The target was a protein-glutamate methylesterase from Cyanobacteriota, possibly a single domain of the full protein. Its site was formed mainly by helices and neighbouring loops, and the binder was a nanobody. All structures and binding changes described here were computational predictions, not experimental observations.

Target sequence: MTDAASSIAPPTLPFDVVTIVTSAGGIKALGELLPQLPADFAAALIVVMHLDPNTASLLPQILNRMTALAVKDAESGEAIKAHTIYTAPPDYHLLVTGDRRLHLTQTKKVNFTRPAADCTLTSVAERFGERAIAVVLTGYGHDGALGVRAIKQHGGRVIVEDPATAIVASMPQAAIDTGAVDWILPIDQIPPTLVKLVQQNGE

Starting nanobody: QVQLQESGGGLVQPGGSLRLSCAASGSIFDFNLMGWYRQAPGKQREPVAISISEDLTFYAEPVKGRFTISRDNAQNKVYLQMNSLKPEDTAVYYCWLYDNKYRESSWGQGTQVTVSS

Predicted complex (target, then binder):
């Protein structure tokens, strides 16, 4: 006899985590993106942003003013929860471990930075596979390019801010040059695309 | 590259008001945050009020409802209106600017605010 409880439970949504990586201009870009995400956004978010240490210590408070989602610095050992945005504390790499918990390290800088998008994206790709979305926004340099290849190799999806309209085109362009990008979008089109992807079983 | 100069500090009675001003000069770009930190004797510097964008501000919990930050982009100035001052507000107040494009913080020299009980 078919169990009526299976018709009560919502279907498994296709994505668990959205990892947003950015640097120069990233606070402004997130100020345009985050207000458009609904309070019931069905995935967790991880934000990797290259900042000086003083600004990095305020990042959760700054982002919390932009969104109805909970925003906090990650703590080692905590489980990733939907409706929550996680940031790295100053001068830490933010990784996902094999049990899908957050982990902070101070191992060597990657791409001259800590946190580094490549470290975080690679760990997310390995742990979440096809249930991960990477988003690359404005920034200098090429951090995130190897990471988005890892996301794509593990079946995840990759969105990049359109370099033609990004505040700083370098990070978006480096990601595009990998050939691993699914969508190139101006900033105002990224939130509706994320909502459709993350909650598309009802869309 | 950016120089910040505060003014408006001083000695005030509890319940009184002060208005701090900060003028920014140098290469000031569109993508910046401006605001105020404070440091009491023996304490770490802590944020007080931050202008994130036109419509978005951050206030530390102890100052919510009493302090108001405002910004004059044409003159590159930021202001902190401090009302209902308490002895606990005694500190050196520092203007802060963060250039999001170049990822650089700039700090003023600080202005003393003393609320005598």
């Amino acid at each position: 006899m078919t169990d009526a409880a299976s018709s009560i439970a919502p279907p498994t949504l296709p994505f668990d985590v959205v990892t947003i990586v950015t640097s120069a201009g990233g606070i402004k870009a997130l100020g345009e993106l985050l207000p458009q995400l609904p309070a019931d956004f069905a995935a967790a978010l991880i934000v990797v942003m290259h900042l000086d240490p003083n600004t990095a210590s305020l990042l959760p408070q700054i982002l919390n003013r932009m969104t109805a989602l909970a925003v906090k610095d990650a703590e080692s050992g905590e489980a990733i929860k939907a409706h929550t945005i996680y940031t790295a504390p100053p001068d830490y790499h933010l990784l996902v471990t094999g049990d899908r918990r957050l982990h902070l390290t101070q191992t060597k800088k990657v791409n001259f930075t800590r946190p580094a998008a490549d470290c975080t994206l690679t760990s997310v790709a390995e742990r979440f596979g096809e249930r991960a979305i990477a988003v690359v926004l404005t920034g200098y340099g090429h951090d995130g390019a190897l990471g988005v290849r890892a996301i794509k190799q593990h079946g995840g999806r990759v969105i990049v801010e359109d370099p033609a309209t990004a505040i700083v085109a370098s990070m978006p362009q480096a990601a595009i040059d990998t050939g691993a990008v699914d969508w190139i979008l101006p900033i105002d089109q990224i939130p509706p695309t994320l909502v459709k992807l993350v909650q598309q079983n009802g869309e | 590259q950016v120089q910040l100069q505060e003014s408006g500090g001083g000695l005030v009675q509890p319940g009184g008001s002060l208005r701090l001003s900060c003028a920014a000069s140098g290469s000031i770009f569109d993508f910046n945050l401006m605001g105020w930190y404070r440091q009491a004797p023996g304490k770490q510097r802590e944020p007080v009020a931050i202008s994130i964008s036109e419509d978005l501000t951050f206030y530390a919990e102890p100052v919510k409802g009493r302090f108001t930050i405002s910004r004059d982009n044409a003159q590159n100035k930021v202001y902190l209106q401090m009302n209902s001052l308490k002895p606990e507000d005694t500190a050196v107040y520092y203007c802060w600017l963060y250039d999001n494009k170049y990822r650089e913080s700039s700090w003023g020299q600080g202005t003393q605010v003393t609320v005598s009980s």

Both chains were numbered sequentially, without an antibody numbering scheme. The site included the target's helical residues G26–K28, N54, T55, L58, Q61, I62, R65 and M66, and its loop residues S23–G25, H50–D52, Y140, I167 and V168. Every swap was made in the binder, on the best design so far (the incumbent).

In trial 1, the binder with F31→M in CDR1 and S105→Q in CDR3 was predicted to bind far less avidly than the starting design. Binder F31 had rested against target K28 and I167, and binder S105 had hydrogen-bonded to target D52. The variant could not be placed reliably. Losing the aromatic ring or lengthening the hydrogen-bond donor may have been costly, and the two effects could not be separated.

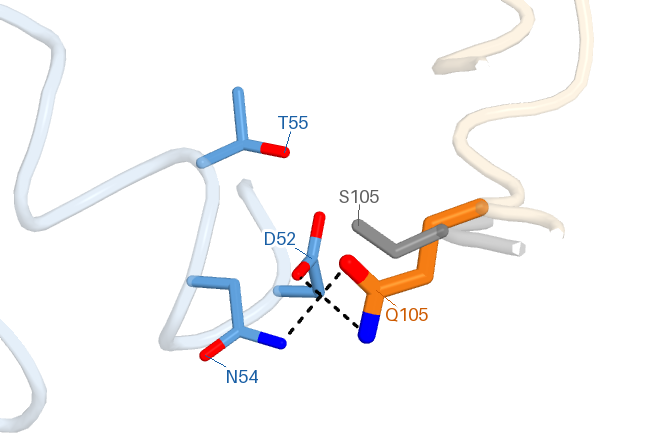
Binder swap S105→Q near target D52, N54 and T55, with the old side chain in gray, the new one in orange and target residues in blue. In every panel, a dashed line is a polar contact in that particular model; the discussion ignores those that don't recur across predictions.

Trial 2 combined F31→N with K101→R in CDR3, and computed affinity declined sharply. The first swap replaced the ring beside target K28 and I167 with a small amide. The second enlarged a residue that had only grazed target A24, G25 and Y140. No dependable binding mode emerged.

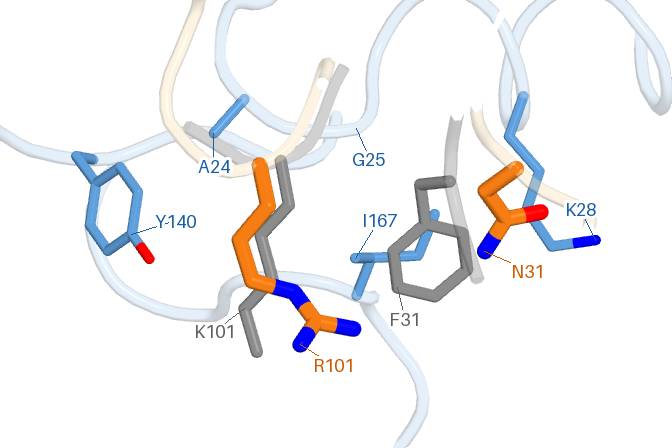
F31→N and K101→R, laid onto the earlier pose, near target A24, G25, K28, Y140 and I167.

Given K101→R alone, in trial 3, the model expected greatly diminished binding, again with an uncertain pose. This swap was therefore enough to account for the previous loss, leaving F31→N unjudged. Arginine kept the positive charge, so its broader guanidinium group may have fitted poorly, although the lysine's light contacts did not explain so large an effect.

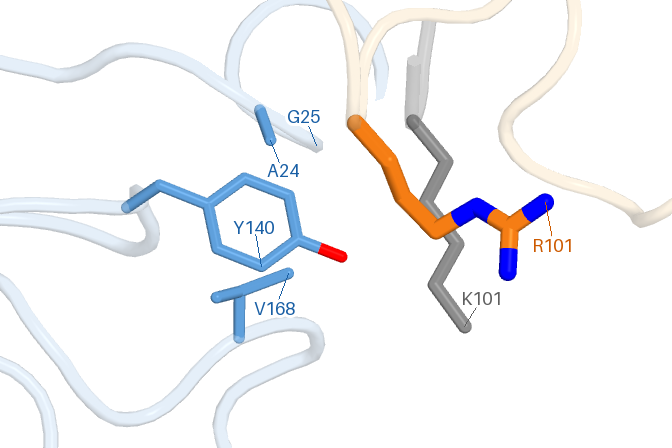
K101→R near target A24, G25, Y140 and V168.

The trial 4 variant, carrying L33→Y in CDR1, L56→I in CDR2 and N100→H in CDR3, was expected to bind more weakly than the incumbent. Binder L33 had lain against target I27 and I62, while binder L56 had brushed target R65 and M66. Binder N100 had hydrogen-bonded to the target backbone from G25 to K28. Rings at positions 33 and 100 may have crowded these contacts, but no trustworthy pose was available to show it.

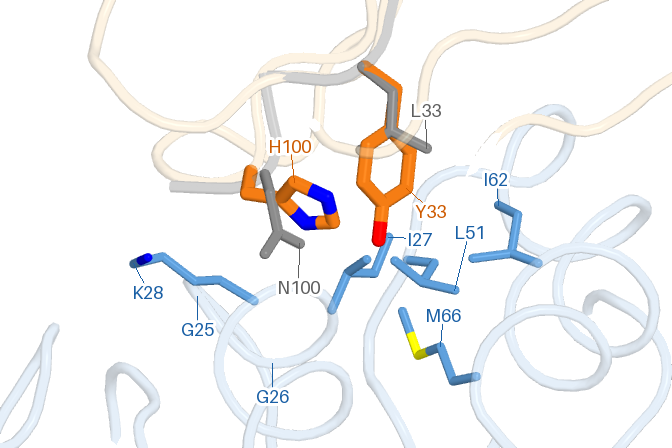
N100→H and L33→Y, laid onto the earlier pose, near target G25–K28, L51, I62 and M66.

In trial 5, the binder with F31→D and N100→D was predicted to bind more avidly, and it became the incumbent. Binder D100 kept the asparagine's hydrogen bonds to target G25–K28. Backbone amides at the start of a helix commonly favor a negative charge, which plausibly suited aspartate here. Binder D31 still touched target K28, now offering an opposite charge, but no longer reached target I167, which binder K101 contacted instead. Neither swap could be credited alone.

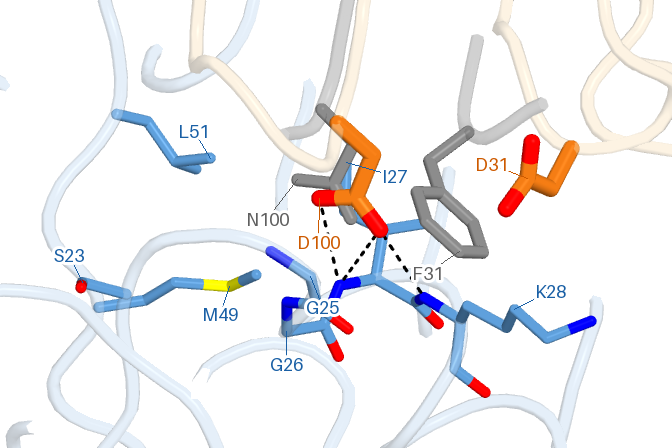
N100→D and F31→D near target S23, G25–K28, M49 and L51.

Trial 6 introduced F58→Y in CDR2; affinity improved in silico, and the swap was kept. The ring had touched target L58 and Q61, and now touched only Q61, while binder W107 lost contact with target N54. These changes did not explain the gain, though a hydroxyl may have suited the polar surroundings of the glutamine.

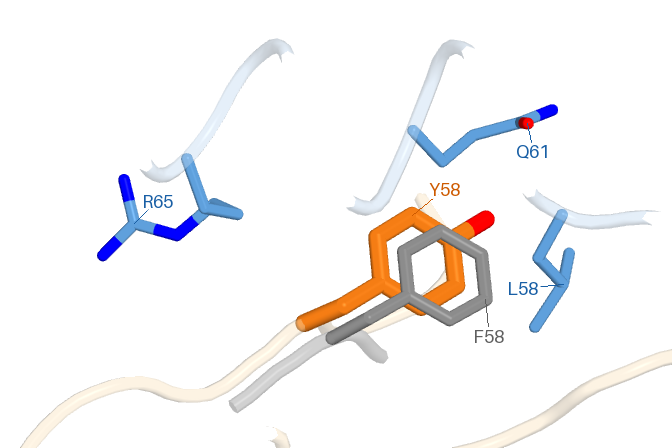
F58→Y near target L58, Q61 and R65.

Given L33→F, in trial 7, the model expected much poorer binding. Leucine had spanned target I27 and I62, whereas phenylalanine reached only I27. Binder I50 and I52 also lost their respective contacts with target L58 and R65, and binder D100 lost its hydrogen bond to target G26. New contacts with target S23 and N54 did not compensate. The ring was probably too bulky, consistent with the earlier variant containing tyrosine here.

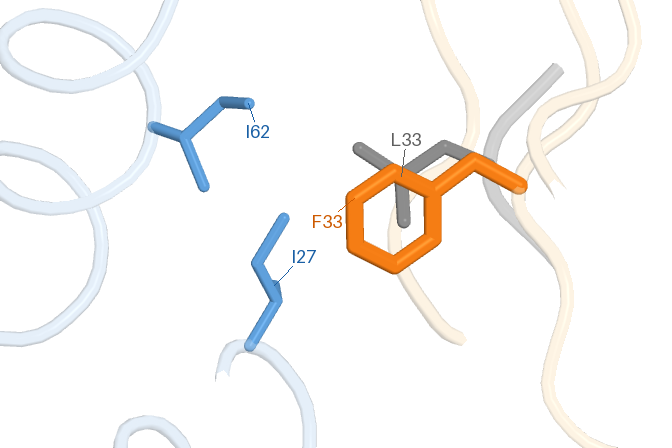
L33→F near target I27 and I62.

The trial 8 variant, with Y58→V, D100→N and K101→E, was expected to bind far more weakly. These swaps removed the ring beside target Q61, neutralized the charge facing target G25–K28 and reversed the charge beside target I167. The pose was too uncertain to interpret, and no single swap could be blamed.

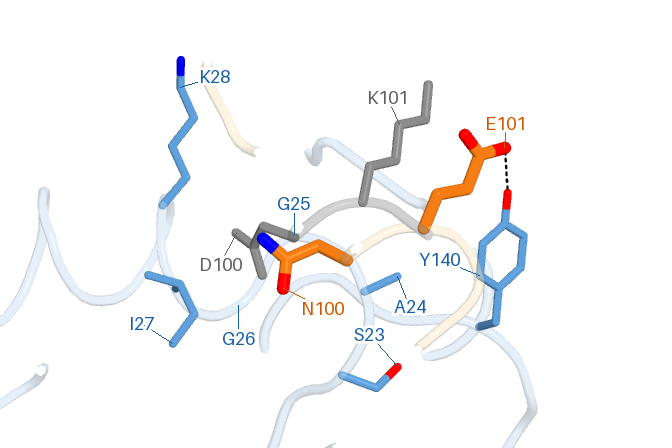
D100→N and K101→E near target S23–K28 and Y140.

In trial 9, the binder with D31→F, T57→P in CDR2 and Y102→W in CDR3 was predicted to bind more avidly, and all three swaps were carried forward. The restored binder F31 covered target I27 as well as K28. Binder W102 lay against target Y140, which tyrosine had scarcely reached, and binder F29 gained contact with target I167. Binder P57 preserved the backbone hydrogen bond to target R65 and may have stiffened its loop. Added nonpolar contact was a plausible source of the shared gain, and aspartate at position 31 appeared dispensable.

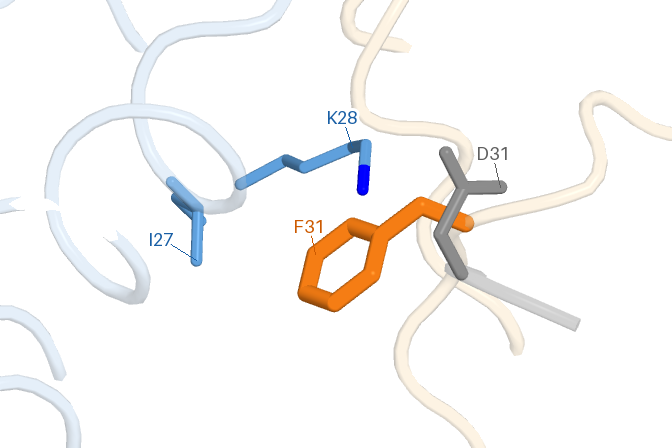
D31→F near target I27 and K28.

Trial 10 paired I52→F in CDR2 with D100→W, and computed affinity was on par with the incumbent's. The binder shifted on the target. Its W100 gave up the backbone hydrogen bonds and settled against target S23, A24, M49, H50, L51 and Y140. Binder F52 kept target I62 but exchanged R65 for I27 and L58, and binder F31 moved to target A24, Y140 and I167. New packing apparently offset the lost polar contacts, but the variant was not adopted.

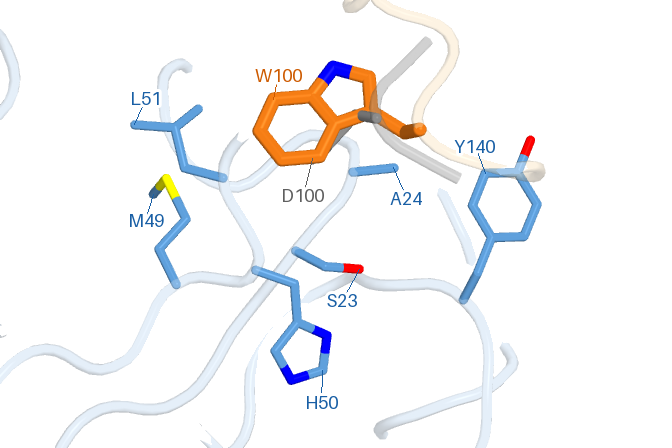
D100→W near target S23, A24, M49–L51 and Y140, with the old binder laid onto the new pose.

Given L56→Y, in trial 11, the model expected diminished binding. Both side chains leaned on target R65, so the contacts did not explain the decline. The larger, more rigid tyrosine may simply have fitted less well.

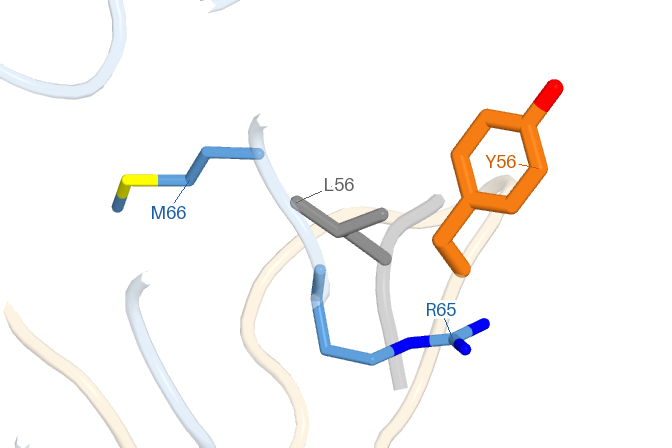
L56→Y near target R65 and M66.

The trial 12 variant, I50→V in CDR2, was expected to bind about as tightly as the incumbent. The shorter side chain largely withdrew from target L58, and binder L33 lost target I62. Binder Y58 gained contact with target L58, perhaps making up the difference. Isoleucine was retained.

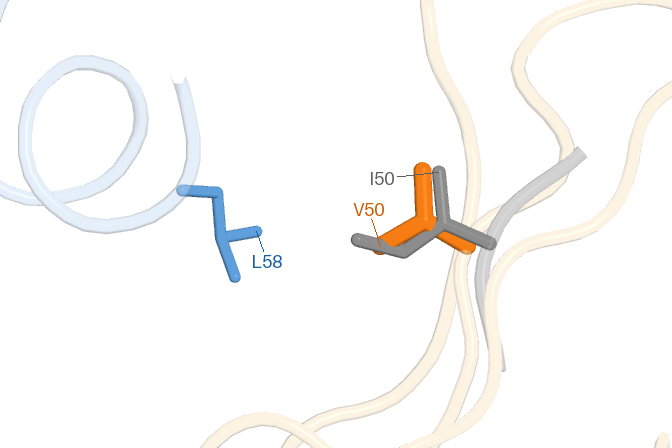
I50→V near target L58.

In trial 13, the binder with Y98→W and R103→N, both in CDR3, was predicted to bind less avidly. Like tyrosine, binder W98 contacted target I27, L51, D52 and T55. Binder R103 had lain against target A24 and H50, whereas N103 touched target L51 and hydrogen-bonded to the backbone of target H50 and D52. Elsewhere, binder F31, P47 and I52 lost their respective contacts with target K28, L58 and R65. The new hydrogen bonds apparently did not offset this looser fit.

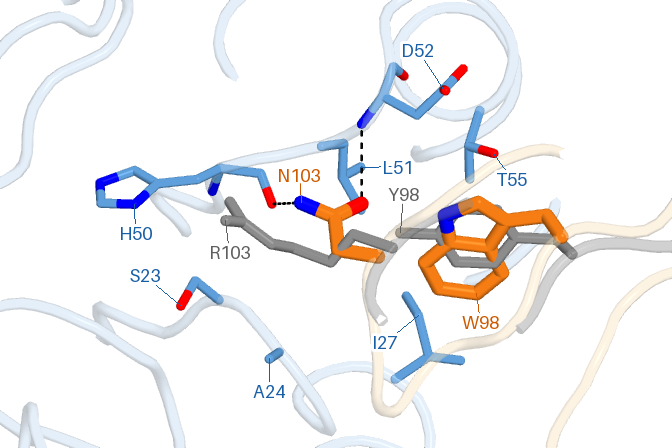
Y98→W and R103→N near target S23, A24, I27, H50–D52 and T55.

Trial 14 combined L56→G with Y58→F, and affinity declined in silico. Glycine gave up most of leucine's contact with target R65, while binder F58 still touched target Q61. Trial 6 had already favored tyrosine at position 58, so both swaps may have contributed.

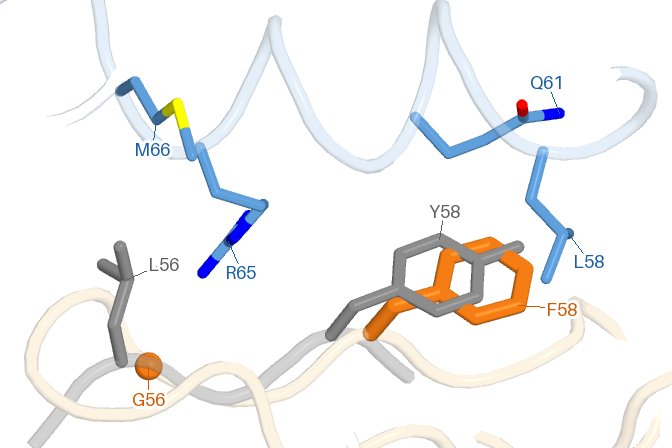
Y58→F and L56→G near target L58, Q61, R65 and M66.

Given N32→D in CDR1, in trial 15, the model expected improved binding, and the swap was kept. Neither residue touched the target consistently, so the effect was presumably indirect, through loop shape or charge. Neighbouring binder F31 gained contacts with target G31 and M66, and binder framework residue Y37 formed a hydrogen bond to target N54, while binder F29 lost target I167.

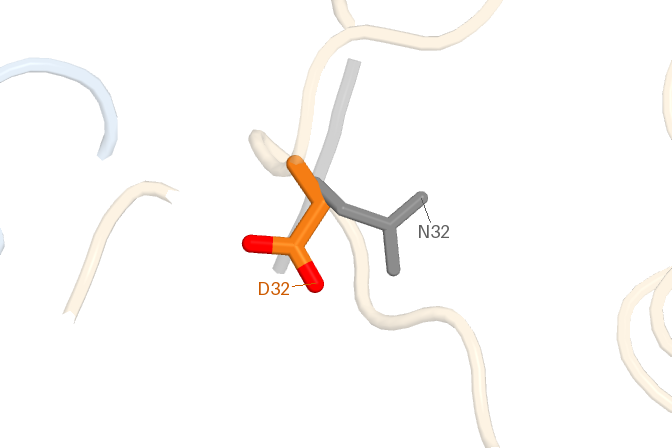
N32→D, with no target residue near enough to be drawn.

This last incumbent was the best design overall, differing from the start by N32→D, T57→P, F58→Y, N100→D and Y102→W. Its interface was modelled with confidence, and its predicted binding was far stronger than the starting nanobody's.

Final nanobody: QVQLQESGGGLVQPGGSLRLSCAASGSIFDFDLMGWYRQAPGKQREPVAISISEDLPYYAEPVKGRFTISRDNAQNKVYLQMNSLKPEDTAVYYCWLYDDKWRESSWGQGTQVTVSS

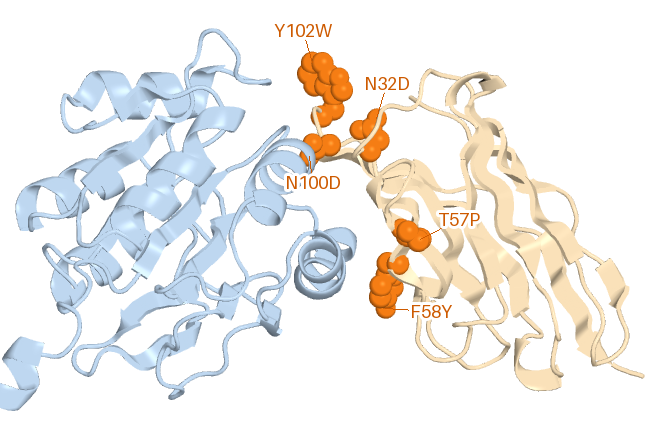
The final complex, with the target in pale blue, the binder in pale orange and side chains differing from the start as orange spheres.

Taken together, the predictions favored a binder that covered the target's helices with closely fitting nonpolar side chains: F31 and L33 on target I27, L33 and I52 on target I62, P47, I50 and W96 on target L58, and L56 on target R65. Tyrosine was preferred at binder position 58, beside target Q61, and aspartate at position 32, despite having no steady contact. In CDR3, the favored designs placed D100 against the target's G25–K28 backbone, K101 beside target I167 and V168, and W102 on target Y140. They also retained binder Y98, R103 and S105 around target H50–D52, although these were never varied alone.

The predictions argued most strongly against phenylalanine at binder position 33 and arginine at 101, and also against tyrosine at 56. Valine at 50 was tolerated, as were larger aromatics at 52 and 100 together in a shifted pose, but neither variant offered a predicted gain.